Interviewer: The target is a DNA-binding protein from Methylobacteriaceae, and the binder is a nanobody. Which surface does it cover?

The target reads: MQNDLTALYGVTIEKEDARRALRMGRDAFDAAVKAGEIPSVRIGKRHKILGAPFRRLVGLEERPAGAPIAA

The starting nanobody reads: QVQLQESGGGLVQAGGSLRLSCTVSGRTSSSYTMGWFRQAAGKGREFVAAMSWRDGSAYHTDSVKGRFTISKDSAKNTMYLQMNSLKPEDTAVYYCAHTPKGFVDTEESGYDNWGQGTQVTVSS

Folding the sequences together gives this model.
């Protein structure tokens, strides 16, 4: 359990680890990445998931109450 | 139809700081990505940093991580590059880039629109 959460705490996260955390099918996940709904970066021909924004997206670090509107 | 205007370039001593700005106009879409690339004399254009406009998520190339910070002010439709601890190796023309994609891209070919560039010169 601890190792699965550790995989989500890098600067970048492997797509498969992020997909599993969201419990999404591969096609739906890939579409969401392409649409910008899951924070990602293309490096060469590979997509990686951006760690900190992903953790905020899935609530791994609880957001402060009354978080400001994103600028 | 997107227009990009860079500003903030100049001459600075090594160890100094500089802040580049890029203002976006002609855009009504809610989802796009903005980036900074740079080109030193005699070299190709290389990725520096980029961010998704939707959520502000960003990525920096390793050589600038910890020294450069990309950010935005959505009210002004302006992207910034804060450049600290500047080195002579950072000397280049810096280009603002835009694409209507929602993900960050480190490849030059991933961007559709480009500014004219702003010169940054770091003297020792």
């Amino acid at each position: 359990m601890q190792n699965d959460l550790t995989a989500l705490y890098g600067v970048t996260i492997e797509k498969e680890d992020a997909r599993r955390a969201l419990r999404m099918g591969r096609d739906a996940f890939d579409a969401a990445v392409k649409a910008g709904e899951i924070p990602s970066v293309r490096i060469g021909k590979r997509h990686k998931i951006l760690g900190a924004p992903f953790r905020r997206l899935v609530g791994l670090e609880e957001r402060p109450a009354g978080a400001p509107i994103a600028a | 139809q997107v227009q990009l205007q860079e500003s903030g370039g100049g001459l600075v001593q090594a160890g100094g700081s500089l802040r580049l700005s890029c203002t976006v106009s002609g855009r009504t879409s809610s989802s796009y990505t903005m980036g900074w690339f740079r080109q030193a004399a005699g070299k190709g254009r290389e990725f520096v940093a980029a961010m998704s406009w939707r959520d502000g998520s960003a990525y920096h190339t390793d050589s600038v991580k910890g020294r450069f910070t990309i950010s935005k002010d959505s009210a002004k439709n302006t992207m910034y590059l804060q450049m600290n601890s500047l080195k002579p190796e950072d000397t280049a023309v810096y280009y603002c880039a835009h694409t209507p994609k929602g993900f960050v891209d480190t490849e030059e070919s991933g961007y559709d629109n480009w500014g004219q560039g702003t010169q940054v010169t770091v003297s020792s």

Designer: Mainly an exposed strand, Ser40 to Ile43, and the loops and helices beside it. The nanobody's CDR3 loop pairs with that strand through backbone hydrogen bonds, while CDR2 covers a neighbouring, largely nonpolar patch. Numbering runs sequentially along each chain, not by an antibody scheme. Every structure here is modelled, and every verdict on binding is a prediction drawn from those models, not a measurement. Each mutant is compared with its parent, the best design so far.

Interviewer: What happens with glycine in place of Phe103 and arginine in place of Thr106, both in CDR3?

Designer: Computed binding goes down sharply, and the mutant cannot be placed reliably. In the parent, Phe103 rests against the target's Lys34, Arg42 and His47, and Thr106 hydrogen-bonds to the backbone of Arg42. Losing the ring could hurt, as could adding positive charge beside Arg42.

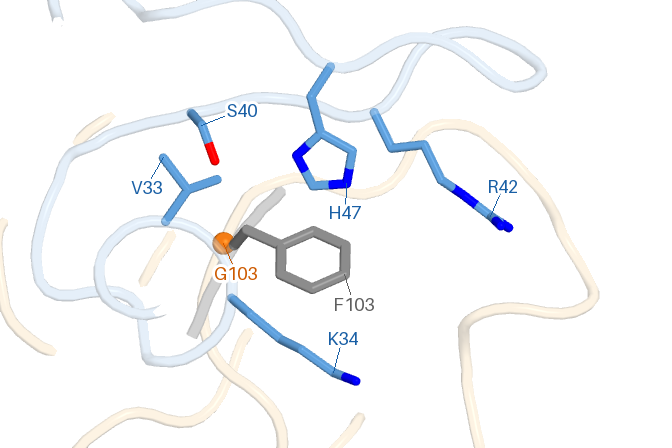
Glycine in place of Phe103, overlaid on the parent's pose near target Lys34, Arg42 and His47, with the old side chain gray, the new orange and target residues blue. Dashes in these pictures mark polar contacts in a single prediction; the discussion ignores those that don't recur across predictions.

Interviewer: And asparagine in place of Phe103, with tryptophan in place of Asp105?

Designer: This mutant ranks far lower, with no dependable pose. It gives up both the ring and Asp105's salt bridge to the target's Arg42, and either loss might be responsible.

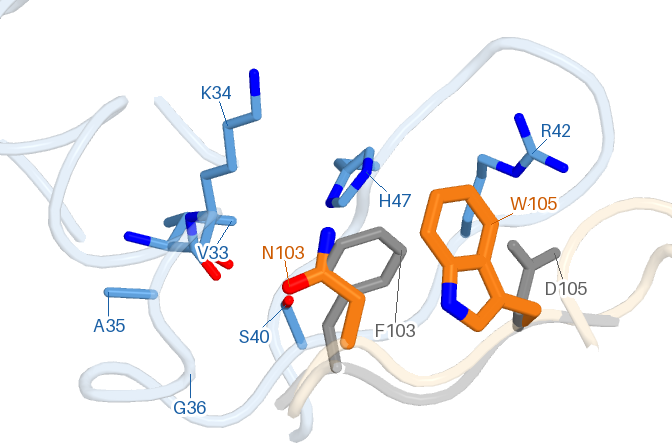
Asparagine in place of Phe103 and tryptophan in place of Asp105, overlaid on the parent's pose near target Lys34, Arg42 and His47.

Interviewer: In CDR2, what about methionine in place of Arg54 and isoleucine in place of Tyr59?

Designer: The pair is predicted to be very damaging, leaving the binding arrangement uncertain. The parent's Arg54 touches the target's Glu37, while Tyr59 spreads across its Thr12, Val41, Ile43 and Leu50. Isoleucine is hydrophobic too, but may be too short to span that patch.

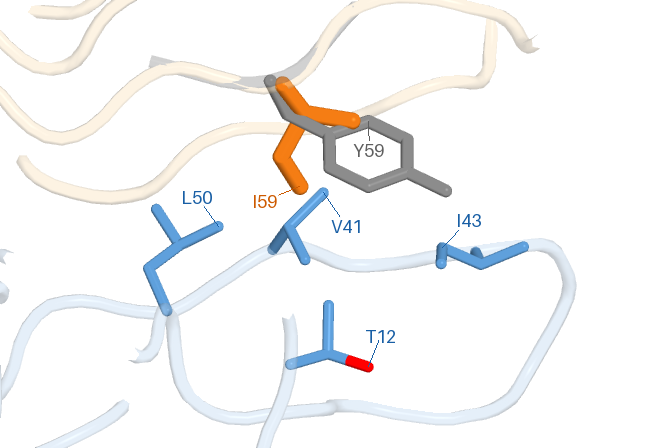
Isoleucine in place of Tyr59, overlaid on the parent's pose near target Thr12, Val41, Ile43 and Leu50.

Interviewer: How does glutamate in place of Thr106 fare, with aspartate in place of Ser109?

Designer: It is predicted to bind much more weakly, and no trustworthy pose emerges. The parent's Ser109 only grazes the target's Arg42. Acids near an arginine sound attractive, but glutamate lacks the hydroxyl with which Thr106 presumably bonds to that residue's backbone.

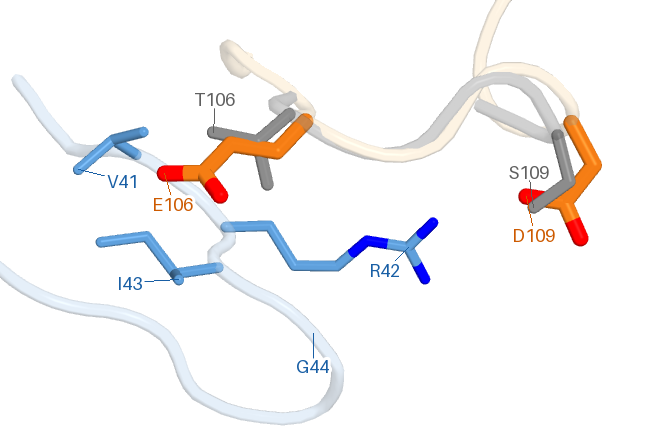
Glutamate in place of Thr106 and aspartate in place of Ser109, overlaid on the parent's pose near target Arg42 and Ile43.

Interviewer: Take asparagine in place of Ser57 and lysine in place of Glu107.

Designer: That ranks lower, and its placement is unsure. In the parent, Ser57 meets the target's Pro53, while Glu107 lies against Arg42 and hydrogen-bonds to the backbone of Gly44. Reversing the charge beside Arg42 is a plausible cost.

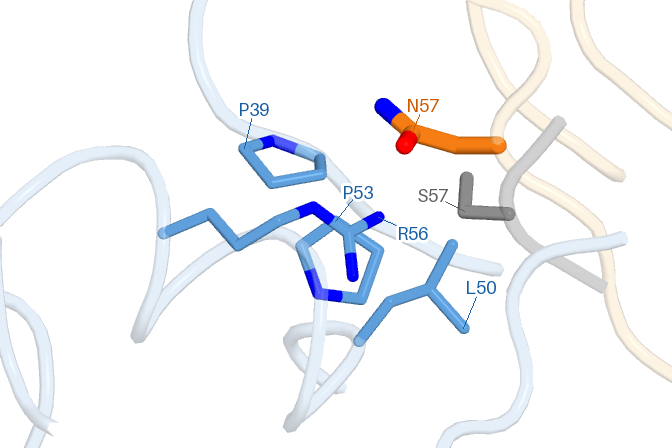
Asparagine in place of Ser57, near target Pro39, Leu50 and Pro53.

Interviewer: What of methionine in place of Ser57 and tryptophan in place of Tyr59?

Designer: The swaps are predicted to be tolerated, with little change, so the parent stays. Met57 touches the target's Leu50 instead of Pro53, and Trp59 keeps Val41 and Ile43 but loses Thr12 and Leu50. New contacts form with the target's Lys34 and Ala35, while the binder's Val104 loses its backbone bond to Ser40. Gains and losses seem to cancel.

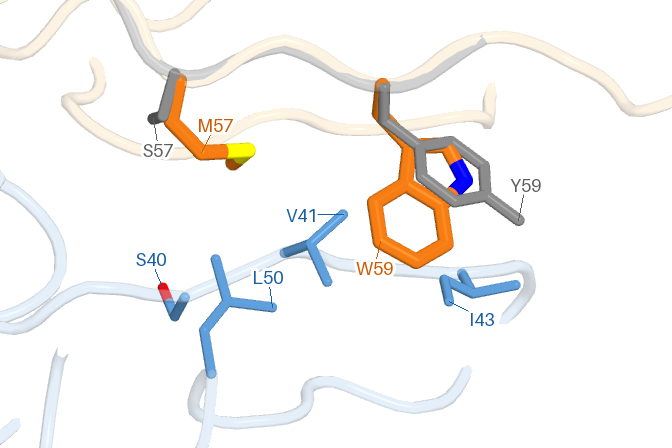
Tryptophan in place of Tyr59 and methionine in place of Ser57, with the parent overlaid on the mutant's pose near target Val41, Ile43 and Leu50.

Interviewer: Suppose we put tyrosine in place of both Arg54 and Phe103.

Designer: The mutant is predicted to bind worse, without a reliable pose. Tyr54 removes a positive charge next to the target's Glu37, and Tyr103 brings a hydroxyl to the site by Lys34 and His47. Their effects cannot be separated.

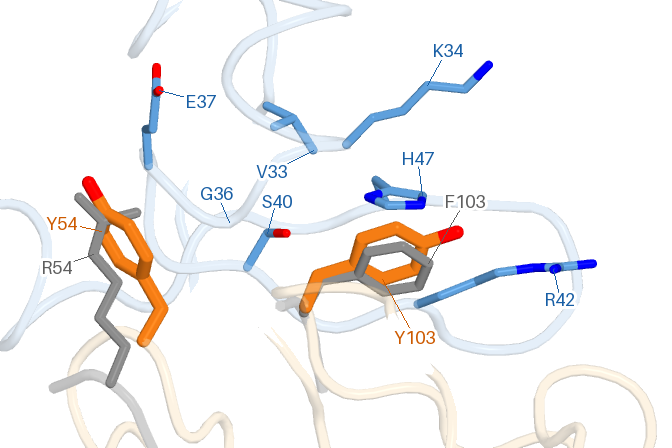
Tyrosine in place of both Phe103 and Arg54, near target Lys34, Glu37, Arg42 and His47.

Interviewer: And glutamate in place of Thr106, with tryptophan in place of Glu107?

Designer: Computed binding goes down steeply, and the model settles on no clear arrangement. Both original residues hydrogen-bond to the target's backbone, at Arg42 and Gly44. Glu106 has now appeared with different partners in much weaker predictions, which casts suspicion on it without isolating it.

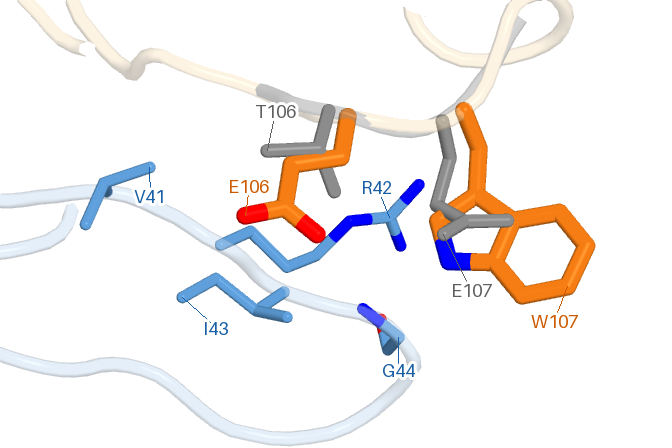
Tryptophan in place of Glu107 and glutamate in place of Thr106, overlaid on the parent's pose near target Arg42, Ile43 and Gly44.

Interviewer: What comes of histidine in place of Tyr59 and leucine in place of Phe103?

Designer: It ranks far lower and cannot be positioned with confidence. Both swaps shrink side chains that cover broad areas, around the target's Val41 and His47 respectively, so lost coverage is a reasonable guess.

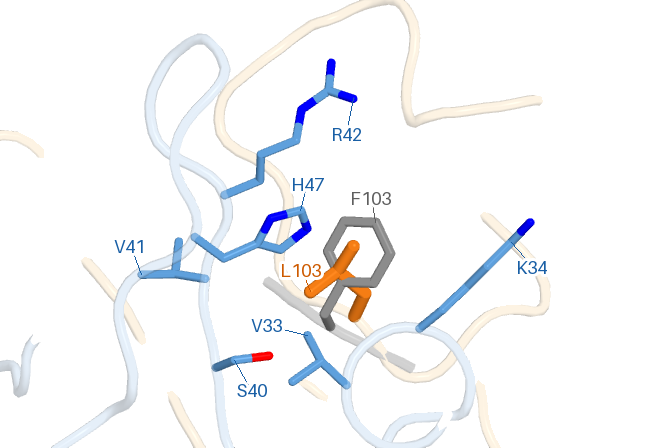
Leucine in place of Phe103, near target Lys34, Arg42 and His47.

Interviewer: How about isoleucine in place of Ser31, in CDR1, and lysine in place of Gly102, in CDR3?

Designer: This mutant is predicted to bind more tightly and becomes the parent. Gly102 only brushes the target's Gly36, whereas Lys102 rests against Ala35 at the end of a helix, perhaps using its long hydrocarbon stem. Position 31 has no persistent target contact before or after, though an indirect contribution is possible.

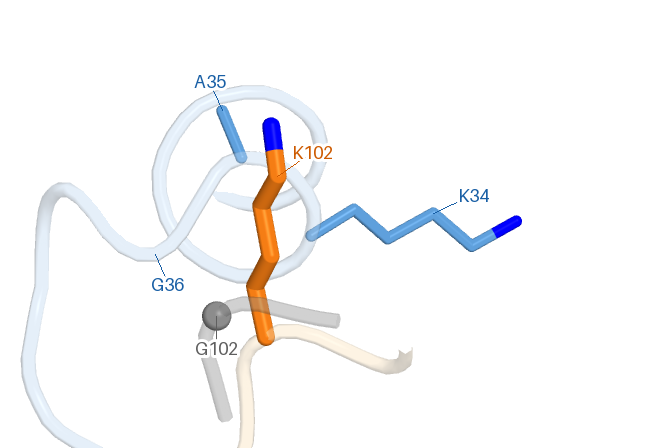
Lysine in place of Gly102, near target Lys34, Ala35 and Gly36.

Interviewer: What about isoleucine in place of Val104 and glutamate in place of Asp105?

Designer: Computed binding goes up, and both swaps carry forward. Ile104 keeps the backbone bonds to the target's Ser40 and Arg42 and the contact with Val41; like valine, it is beta-branched and suits a strand. Glu105 retains the salt bridge to Arg42, though not the packing against it. The binder's Thr106 loses touch with Ile43, and Glu107 loses its bond to Gly44, so the contacts do not explain the gain.

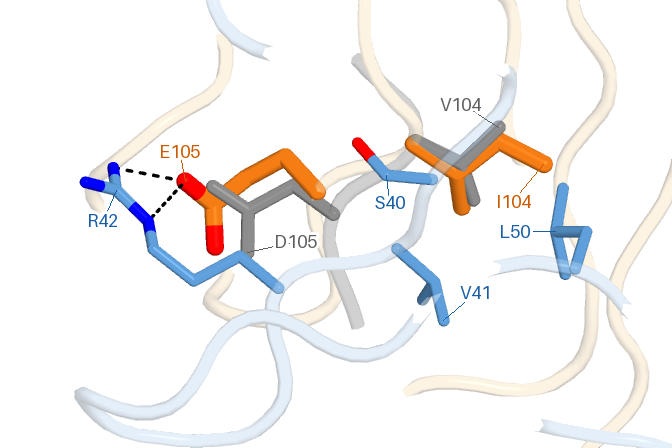
Isoleucine in place of Val104 and glutamate in place of Asp105, near target Ser40, Val41 and Arg42.

Interviewer: And glutamate in place of Asp55, with aspartate in place of Ser57?

Designer: It ranks about level, so the parent is kept. Position 55 goes from skimming the target's Pro39 to having no lasting contact. Asp57 still meets Pro53 and adds a salt bridge to the target's Arg56. That brings no net predicted benefit, perhaps because charged groups must shed water to pair.

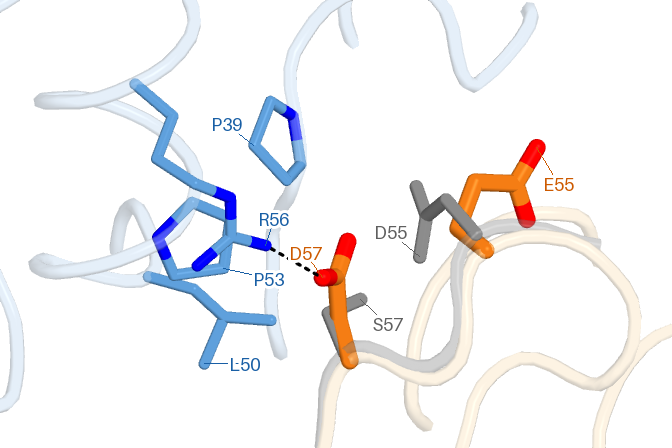
Aspartate in place of Ser57 and glutamate in place of Asp55, near target Pro39, Pro53 and Arg56.

Interviewer: What happens with methionine in place of Ser52 and tryptophan in place of Phe103?

Designer: The mutant is predicted to bind far better and takes over as parent. Ser52 has no stable target contact, but Met52 reaches Gly36 and Pro39. Phe103 in the outgoing parent touches the target's Arg42 and His47, whereas the larger Trp103 spans Lys34, Ser40 and His47. The binder's Tyr59 also gains Val11, Glu105 nestles against Arg42, and Lys101 no longer sits near that like charge. Fuller packing and less repulsion probably help, but the swaps share the credit.

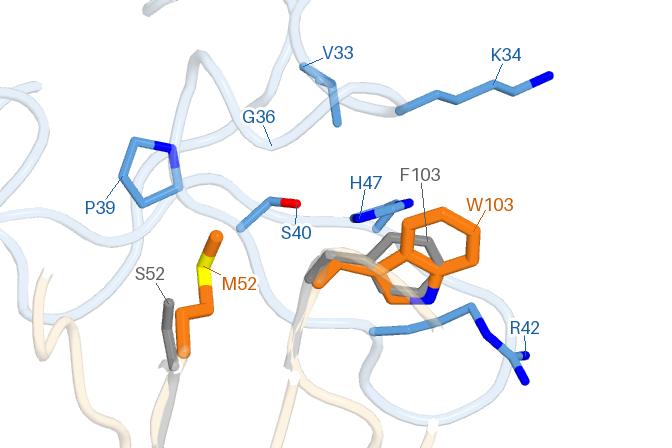
Tryptophan in place of Phe103 and methionine in place of Ser52, near target Lys34, Gly36, Pro39, Ser40 and His47.

Interviewer: How do alanine in place of Ser57 and glycine in place of Thr106 fare?

Designer: They are predicted to be damaging. Ala57 keeps the target's Pro53 but loses Pro39, which Ser57 touches in this parent. Gly106 preserves the backbone pairing with Arg42 but loses threonine's additional hydrogen bond, and Glu105 no longer packs against that arginine. Contacts gained with the target's Leu50 and Gly44 apparently fail to compensate.

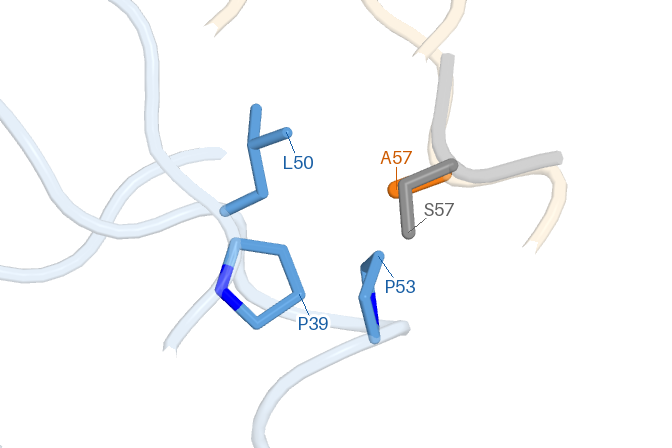
Alanine in place of Ser57, near target Pro39, Leu50 and Pro53.

Interviewer: And phenylalanine in place of Trp103, with leucine in place of Ile104?

Designer: That is predicted to bind more weakly. Leu104 keeps the strand bonds and adds the target's Leu50, but Phe103 trades Lys34 and Ser40 for Arg42. The binder's Met52 loses Gly36, and Lys101 again approaches Arg42. This partly undoes the earlier contact changes, suggesting that tryptophan matters, although leucine may contribute to the drop.

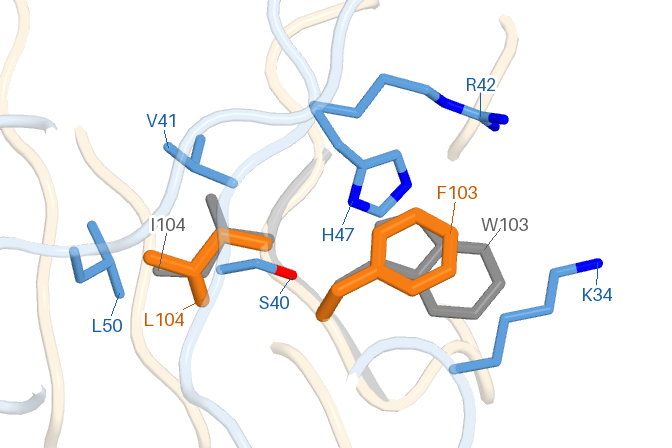
Leucine in place of Ile104 and phenylalanine in place of Trp103, near target Lys34, Ser40, Arg42, His47 and Leu50.

Interviewer: What about leucine in place of Asp55 and glutamate in place of Ile104?

Designer: It ranks much lower, with no credible pose. Asp55 hardly meets the target, while Ile104 pairs with its strand and lies against Val41. Putting a charge on that nonpolar surface is the likelier problem.

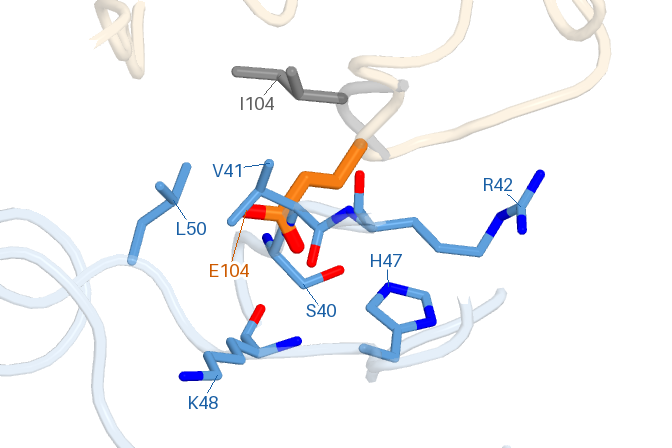
Glutamate in place of Ile104, overlaid on the parent's pose near target Ser40, Val41 and Arg42.

Interviewer: Which design comes out best overall?

Designer: The one carrying Ile31, Met52, Lys102, Trp103, Ile104 and Glu105. It is predicted to bind far more tightly than the start, with a confidently modelled interface.

Its sequence is: QVQLQESGGGLVQAGGSLRLSCTVSGRTSSIYTMGWFRQAAGKGREFVAAMMWRDGSAYHTDSVKGRFTISKDSAKNTMYLQMNSLKPEDTAVYYCAHTPKKWIETEESGYDNWGQGTQVTVSS

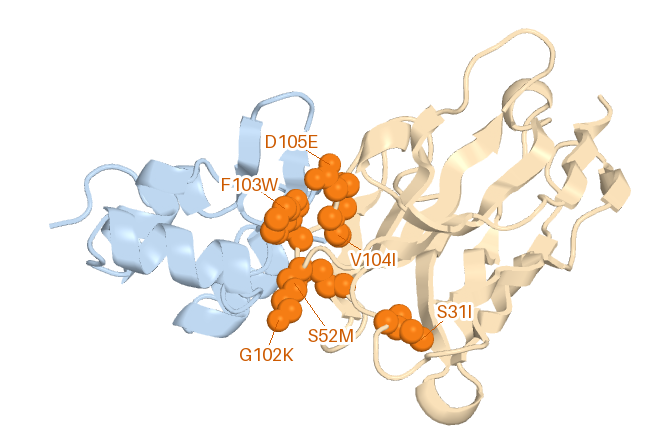
The whole final complex, with the target pale blue, the binder pale orange and side chains that differ from the start as orange spheres.

Interviewer: So what does this target want from a binder?

Designer: The predictions favor a CDR3 that pairs with the target's Ser40 to Arg42 strand. That means a beta-branched hydrophobic residue at binder position 104, an acid at 105 for Arg42, and threonine at 106 for its extra hydrogen bond. Alongside, they favor tryptophan at 103, against the target's Lys34 and His47, and lysine at 102, against Ala35. In CDR2, they favor methionine at 52, over the target's Gly36 and Pro39, and a large aromatic at 59, over Val41 and Ile43. Position 57 appears more permissive.

Since the swaps come in pairs, the cautions are inferences. The predictions argue against smaller side chains at 59 or 103, charge at 104 or 106, losing the acid at 105, and positive charge near the target's Arg42.